Interface mutations in a minibinder against Gemella RsfS

The target is the ribosomal silencing factor RsfS from Gemella: MEVENLLKIVVDACDDKHGYDIVAYDLTNAGVLYDYSVICHASTSRQVEAIAQEVREKVLESGATIYSTEGLREAKWILMDLGDVVVNIMTRDDREYYGLDALFEKYPLKGV

The starting binder is a 79-residue minibinder: MTVKEFVELGKKLVKEEITKEEFIERLRKEGGNKIDRGFLKFLYWAFRRALRKKDAPEKVIEIIFELVFEFLEKVQKKQ

In silico complex, binder last:
Amino acid sequence: MEVENLLKIVVDACDDKHGYDIVAYDLTNAGVLYDYSVICHASTSRQVEAIAQEVREKVLESGATIYSTEGLREAKWILMDLGDVVVNIMTRDDREYYGLDALFEKYPLKGV
Amino acid sequence: MTVKEFVELGKKLVKEEITKEEFIERLRKEGGNKIDRGFLKFLYWAFRRALRKKDAPEKVIEIIFELVFEFLEKVQKKQ
Repeated sequence: MEVENLLKIVVDACDDKHGYDIVAYDLTNAGVLYDYSVICHASTSRQVEAIAQEVREKVLESGATIYSTEGLREAKWILMDLGDVVVNIMTRDDREYYGLDALFEKYPLKGV
Repeated sequence: MTVKEFVELGKKLVKEEITKEEFIERLRKEGGNKIDRGFLKFLYWAFRRALRKKDAPEKVIEIIFELVFEFLEKVQKKQ
């Protein structure tokens, strides 16, 4: 599957479940780790979990692989590694506290 | 701990020369502080990604652990 199609599936799933401030940082010029870091947030852990479940469902329906998932138990920050795309679904509080956006801000945003 | 020391420790972990427990204990000793749950999440992701290919190029392992070190520094600045 083309990475751009996988990115679209992820972003659409986040949006469908009302993820806020959905961003994708474009790492393709870095050329070493993976292509996109996606970050969005929700107001509650229940909503974070619902977004993650939608992403998982749509990704699997497309035939793509989920290599690992971290943070499902607490659902404050769920990290899903899809290979070329890494998805971070966080509560608003965790997104602000950890500043994950700042880690990737040196990379351009992909239009989503 | 310097970024070079951290990266070398990460390489030992990927090569299974130390355990995850030994890696974390070394961080606690040299960092002097409690390791945050959010940092552990990012670290566990990094472990899984680096181990996904046993023969992953050393440069890939270096870059992933450099990213983890940068994250650790940013989180510690907030504490």

The site spans target strands bearing Y67, E70, W77, L79 and D81, a loop containing V32, L33 and Y34, and a helical region containing Y97, Y98, L100 and L103. The binder meets it mainly through helices 3 and 4. All structures, and all gains, losses and unchanged outcomes, are computed estimates rather than measurements. Mutations are always in the binder, and each variant is compared with the parent sequence, the best design up to that point.

When R49->H and R52->K are introduced, the predicted complex is much weaker. In the parent sequence, R49 forms a salt bridge with target D81, hydrogen bonds to the backbone of target L33 and G83, and rests against target Y34, while binder R52 lies on target Y67. The variant cannot be placed reliably. The shorter side chains may not reach these partners, but their effects cannot be separated.

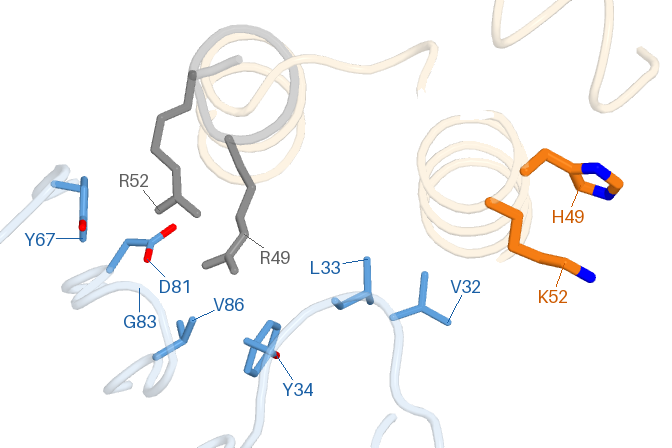
R49->H and R52->K laid onto the parent pose, with old side chains in gray, new ones in orange, and target residues including L33, Y34, Y67 and D81 in blue. Dashes in these pictures mark polar contacts in a single prediction; the text goes by what most predictions agree on, which may be fewer bonds.

Following D36->T and R37->Y, the binder is predicted to bind far more weakly. Binder D36, in the loop before helix 3, sits against target Y98, and binder R37 forms a salt bridge with target E74. Tyrosine cannot keep that charge pair, but with no dependable model of the complex, neither mutation can be singled out.

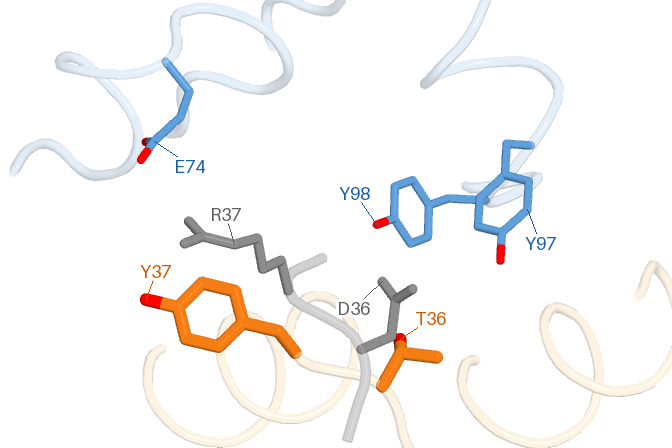
D36->T and R37->Y, with target E74, Y97 and Y98.

Assuming the binder acquires G38->M, the complex is expected to be much less stable. The backbone of binder G38, in helix 3, hydrogen bonds to target Y98. The variant's binding mode is uncertain, but glycine probably allows a close approach that a methionine side chain obstructs.

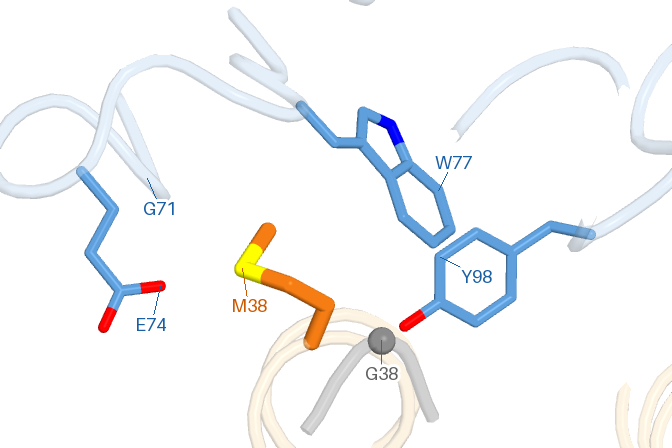
G38->M, with target G71, E74, W77 and Y98.

When R49->V is introduced, the modelled complex is weaker, and its geometry is unresolved. Valine cannot reproduce the arginine's polar bonds to target D81, L33 and G83. It is also short and branched near the backbone, so it may offer little packing against target Y34 in return.

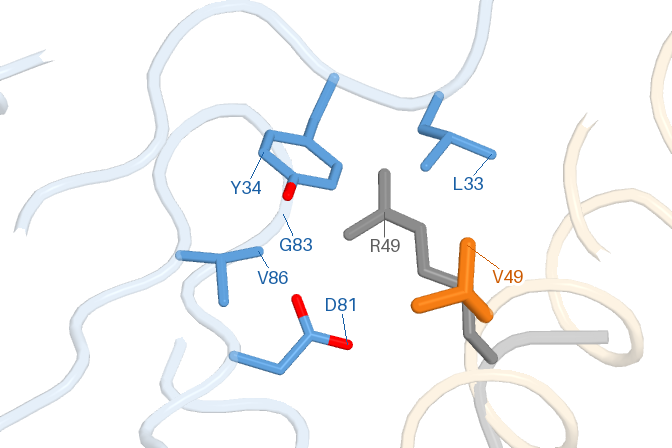
R49->V, with target L33, Y34, D81 and G83.

Following G38->F, predicted binding is far weaker. No reliable arrangement emerges to show whether the backbone hydrogen bond to target Y98 survives. A rigid ring fares like the flexible methionine, which suggests that there is little room for bulk at binder position 38.

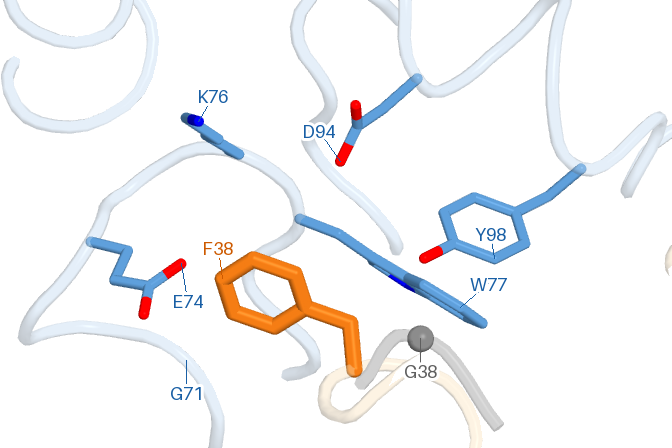
G38->F, with target E74, K76, W77, D94 and Y98.

Assuming the binder acquires D36->F, the complex is predicted to be much less stable. The aspartate lies against target Y98, and although phenylalanine could in principle stack on that ring, the variant has no well-defined position on the target. This loop site appears to suit a small polar residue better than a large hydrophobic one.

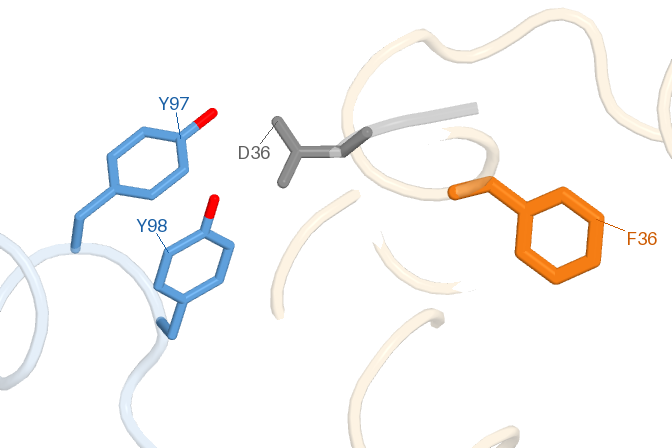
D36->F laid onto the parent pose, with target Y97 and Y98.

When K41->I and I64->F are introduced, the computed complex is much tighter. In helix 3, I41 keeps the lysine's contacts with target E70 and W77 and adds G71 and L79, plausibly because a compact hydrocarbon suits this largely nonpolar patch. In helix 4, F64 rests on target L33, as the isoleucine does.

Elsewhere, binder R37 gains contact with target K76 and a salt bridge to D94, and binder W45 reaches target V86. Binder K74 loses its packing against target L103, and binder K78 its hydrogen bond to the target E96 backbone. Neither mutation can be credited alone, and both pass into the parent sequence.

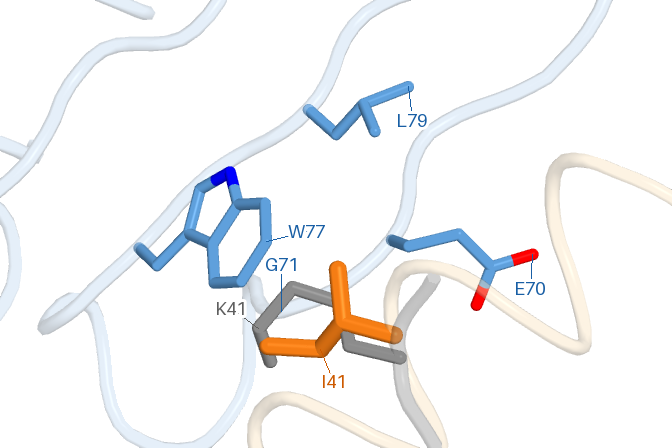
K41->I, with target E70, G71, W77 and L79.

Following W45->Q, the binder is expected to bind far more weakly. In helix 3, W45 lies against target Y34, L79, D81 and V86 and hydrogen bonds to D81. The variant cannot be positioned with confidence. Glutamine can also donate a hydrogen bond, so the missing indole surface is the likelier cause.

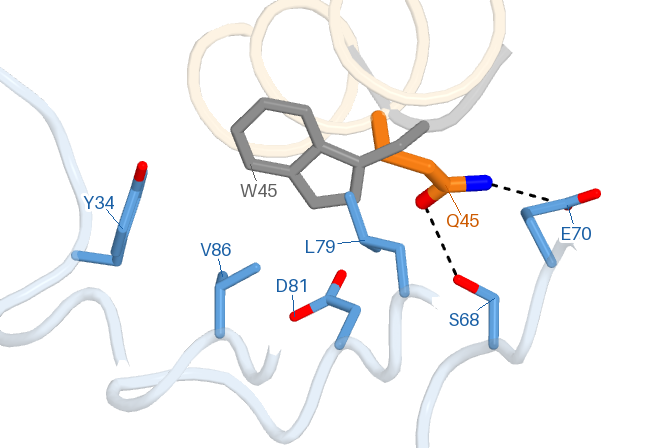
W45->Q, with target Y34, L79, D81 and V86.

Assuming the binder acquires L67->G, the predicted complex is much less stable and has no settled geometry. Binder L67 projects from helix 4 onto target L103 and F104. Glycine removes that hydrophobic side chain and is also a poor helix former, and either effect could contribute.

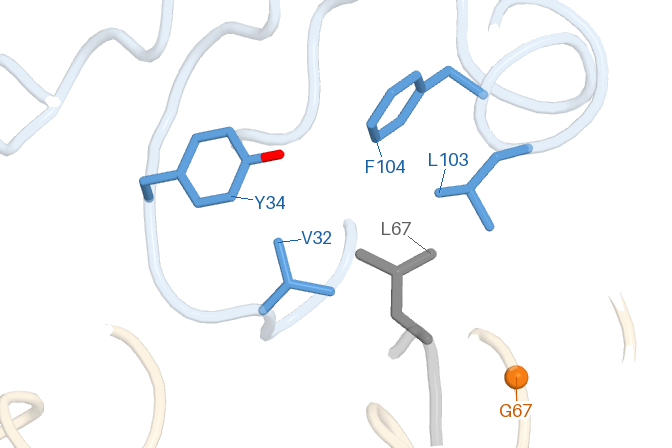
L67->G, with target V32, Y34, L103 and F104.

When R49->M is introduced, the modelled complex is much tighter. Methionine gives up the salt bridge to target D81 and the hydrogen bonds to the target backbone, but stays against L33 and Y34. Binder K53 now hydrogen bonds to the backbone of target L33, and binder F64 reaches target Y34. Given the valine result, the position seems to favor a long, flexible nonpolar chain rather than hydrophobicity alone. M49 joins the parent sequence.

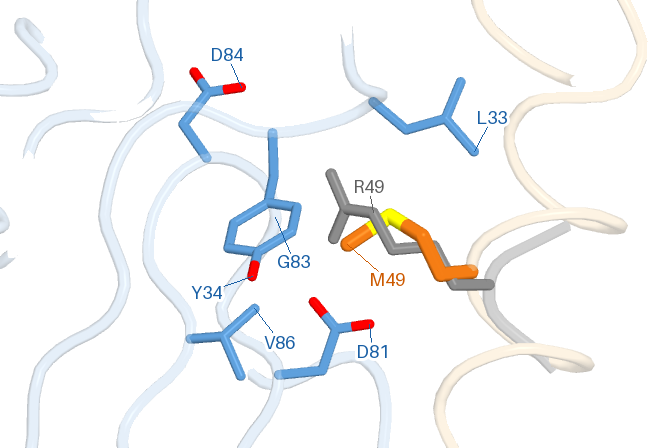
R49->M, with target L33, Y34, D81 and G83.

Following F39->M and K74->I, the binder is predicted to bind more strongly. Binder position 39 only grazes target Y98 with either residue. In helix 4, K74 makes marginal contact with target A102 and L103, whereas I74 settles against both. This nonpolar packing is a plausible source of the gain, although no variant isolates it. Both mutations are carried forward.

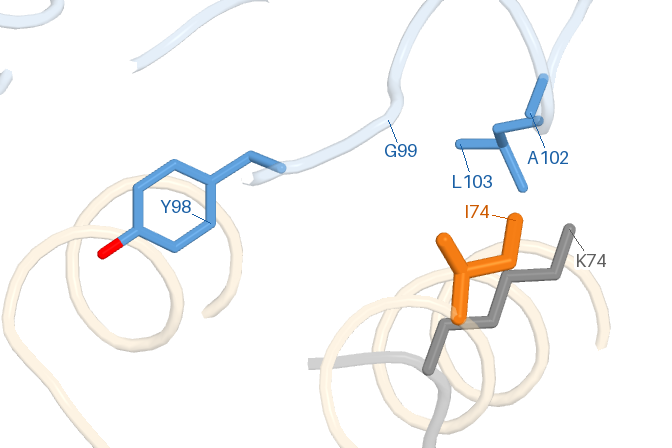
K74->I, with target Y98, G99, A102 and L103.

Assuming the binder acquires D36->F and G38->Y, the complex is expected to be far less stable. In the parent sequence, D36 and the backbone of G38 both hydrogen bond to target Y98. The new contacts cannot be assigned, but the outcome agrees with the earlier bulky substitutions at each position.

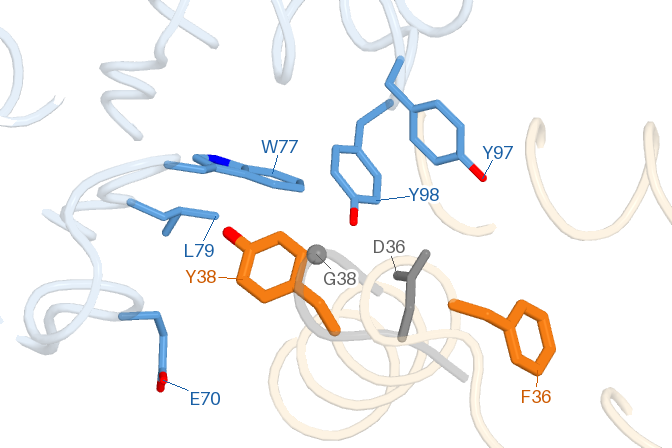
D36->F and G38->Y laid onto the parent pose, with target W77, Y97 and Y98.

When F42->Q and A50->E are introduced, the predicted complex is much weaker, with no trustworthy binding mode. Binder F42, in helix 3, sits among target W77, L100 and L103, a hydrophobic setting that probably suits glutamine poorly. Binder A50 only brushes target L33, but a charge near that leucine may also carry a cost.

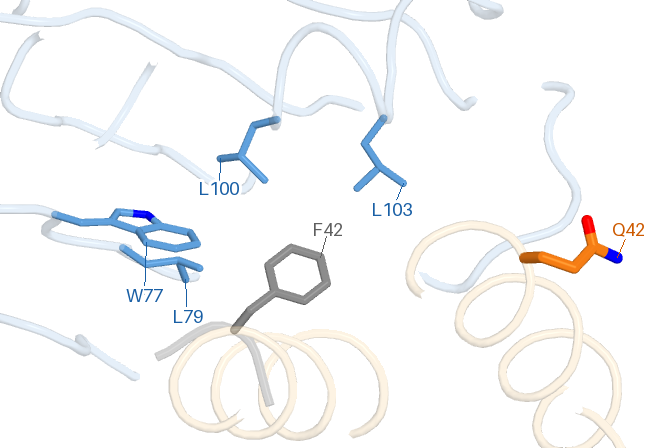
F42->Q laid onto the parent pose, with target W77, L79, L100 and L103.

Following I41->W and R52->N, computed binding is far weaker. Binder W41 keeps target E70 and G71 but exchanges W77 and L79 for E74, as though too large for the isoleucine's place. Binder N52 scarcely reaches target Y67 and lacks the salt bridge to target D81 that R52 makes in the current parent sequence. Binder R37 also loses target K76 and D94. A new hydrogen bond from binder K53 to the target G83 backbone evidently does not compensate.

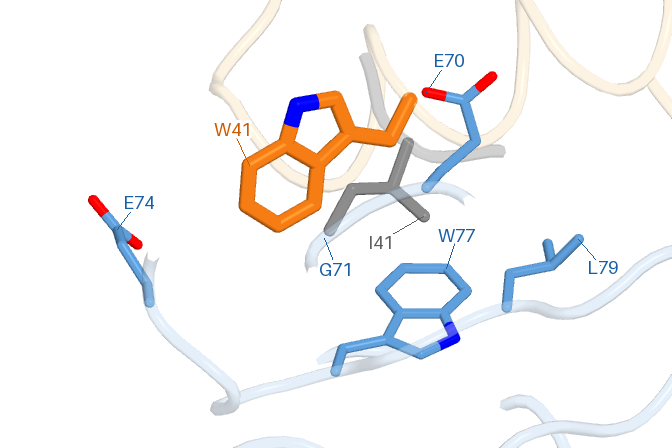
I41->W, with target E70, G71, E74, W77 and L79.

Assuming the binder acquires D36->M and M49->F, the modelled complex is much less stable, and its arrangement is uncertain. Methionine lacks the carboxylate that binder D36 presents to target Y98, and phenylalanine may fit against target L33 and Y34 less readily than binder M49. Because a change at position 36 can be costly by itself, the effect of F49 remains open.

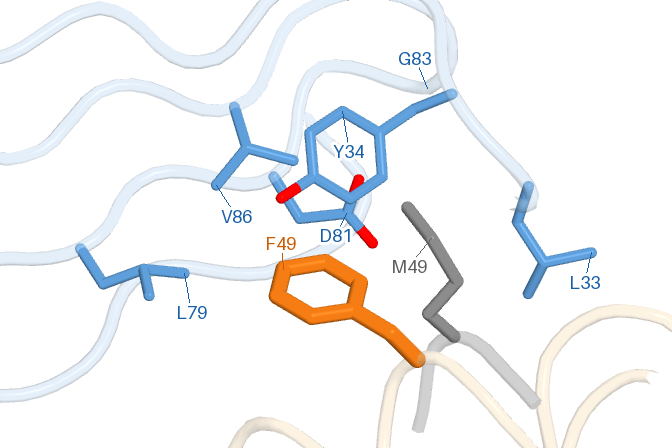
M49->F, with target L33, Y34, L79 and D81.

When F42->Y and R52->F are introduced, the predicted complex is weaker. Binder Y42 retains target W77 and L100 but loses L103, perhaps shifting to accommodate its hydroxyl. Binder F52 still lies on target Y67 but cannot form the salt bridge with D81. Either loss could account for the decline.

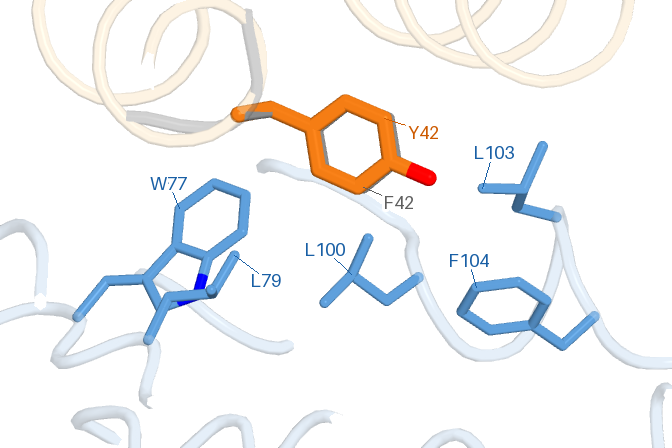
F42->Y, with target W77, L100, L103 and F104.

Following R37->D and L67->M, the binder is predicted to bind about as strongly as before. Binder position 37 loses its salt bridges to target E74 and D94, and trades a like-charge neighbor in target K76 for one in E74. Binder M67 keeps target L103 and F104 and adds Y34. The effects may cancel, or both may be small; the contacts do not settle which. The parent sequence is retained.

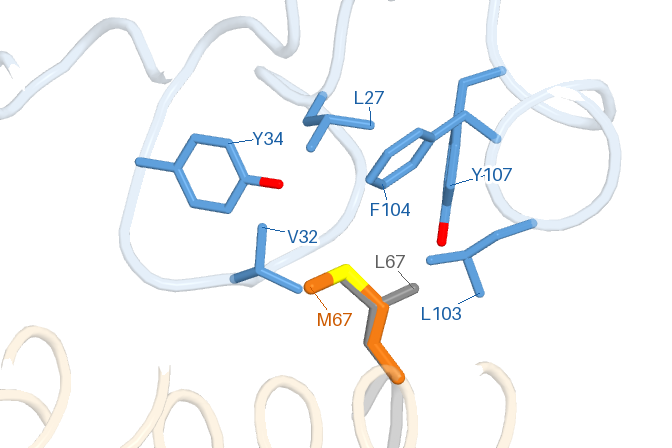
L67->M, with target V32, Y34, L103 and F104.

Assuming the binder acquires F42->W, the complex is expected to be about as stable as before. Tryptophan preserves the contacts with target W77, L100 and L103 and adds F104, while binder I74 loses target A102. The site seems to accept a larger aromatic ring without net benefit, and the mutation is not carried forward.

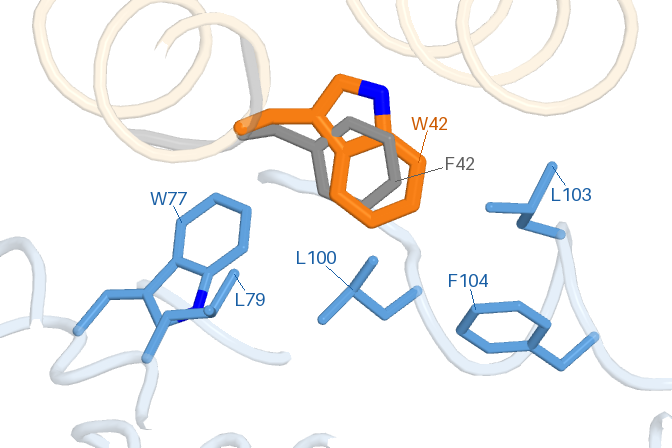
F42->W, with target W77, L100, L103 and F104.

The best design overall carries F39->M, K41->I, R49->M, I64->F and K74->I. Its interface is modelled with confidence, and it is predicted to bind far more strongly than the starting binder.

Its sequence is: MTVKEFVELGKKLVKEEITKEEFIERLRKEGGNKIDRGMLIFLYWAFRMALRKKDAPEKVIEIFFELVFEFLEIVQKKQ

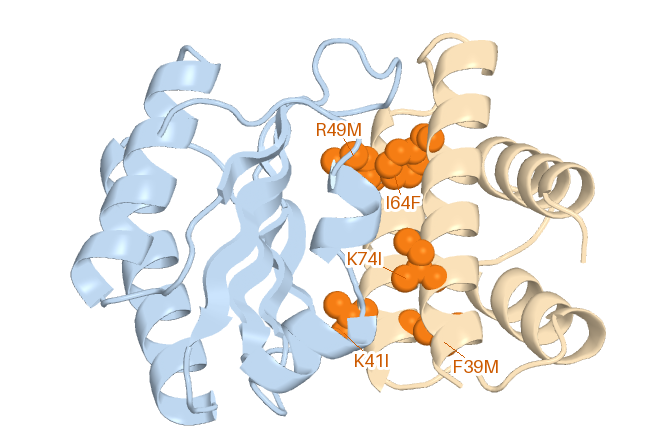
The whole final complex, with the target in pale blue, the binder in pale orange, and side chains that differ from the start as orange spheres.

Against this target, the predictions favor a hydrophobic binder face with selected polar contacts. On helix 3, they favor a compact aliphatic residue at position 41 against target W77 and L79, phenylalanine or tryptophan at 42 against target W77, L100 and L103, tryptophan at 45 over target Y34, L79 and D81, and methionine at 49 against target L33 and Y34. On helix 4, they favor leucine, or possibly methionine, at 67 against target L103 and F104. Binder F64 and I74 extend the nonpolar face, although they, like I41, are supported only by paired mutations. Binder F71 also contacts the hydrophobic patch but is untested.

Beside target Y98, the predictions favor keeping binder D36 and G38 and avoiding bulk at either position. They also favor retaining binder R52 near target Y67 and D81, though every replacement there accompanies another mutation. They disfavor glutamine at binder position 45, valine at 49 and glycine at 67 and, less certainly, tryptophan at 41 and polar groups at 42.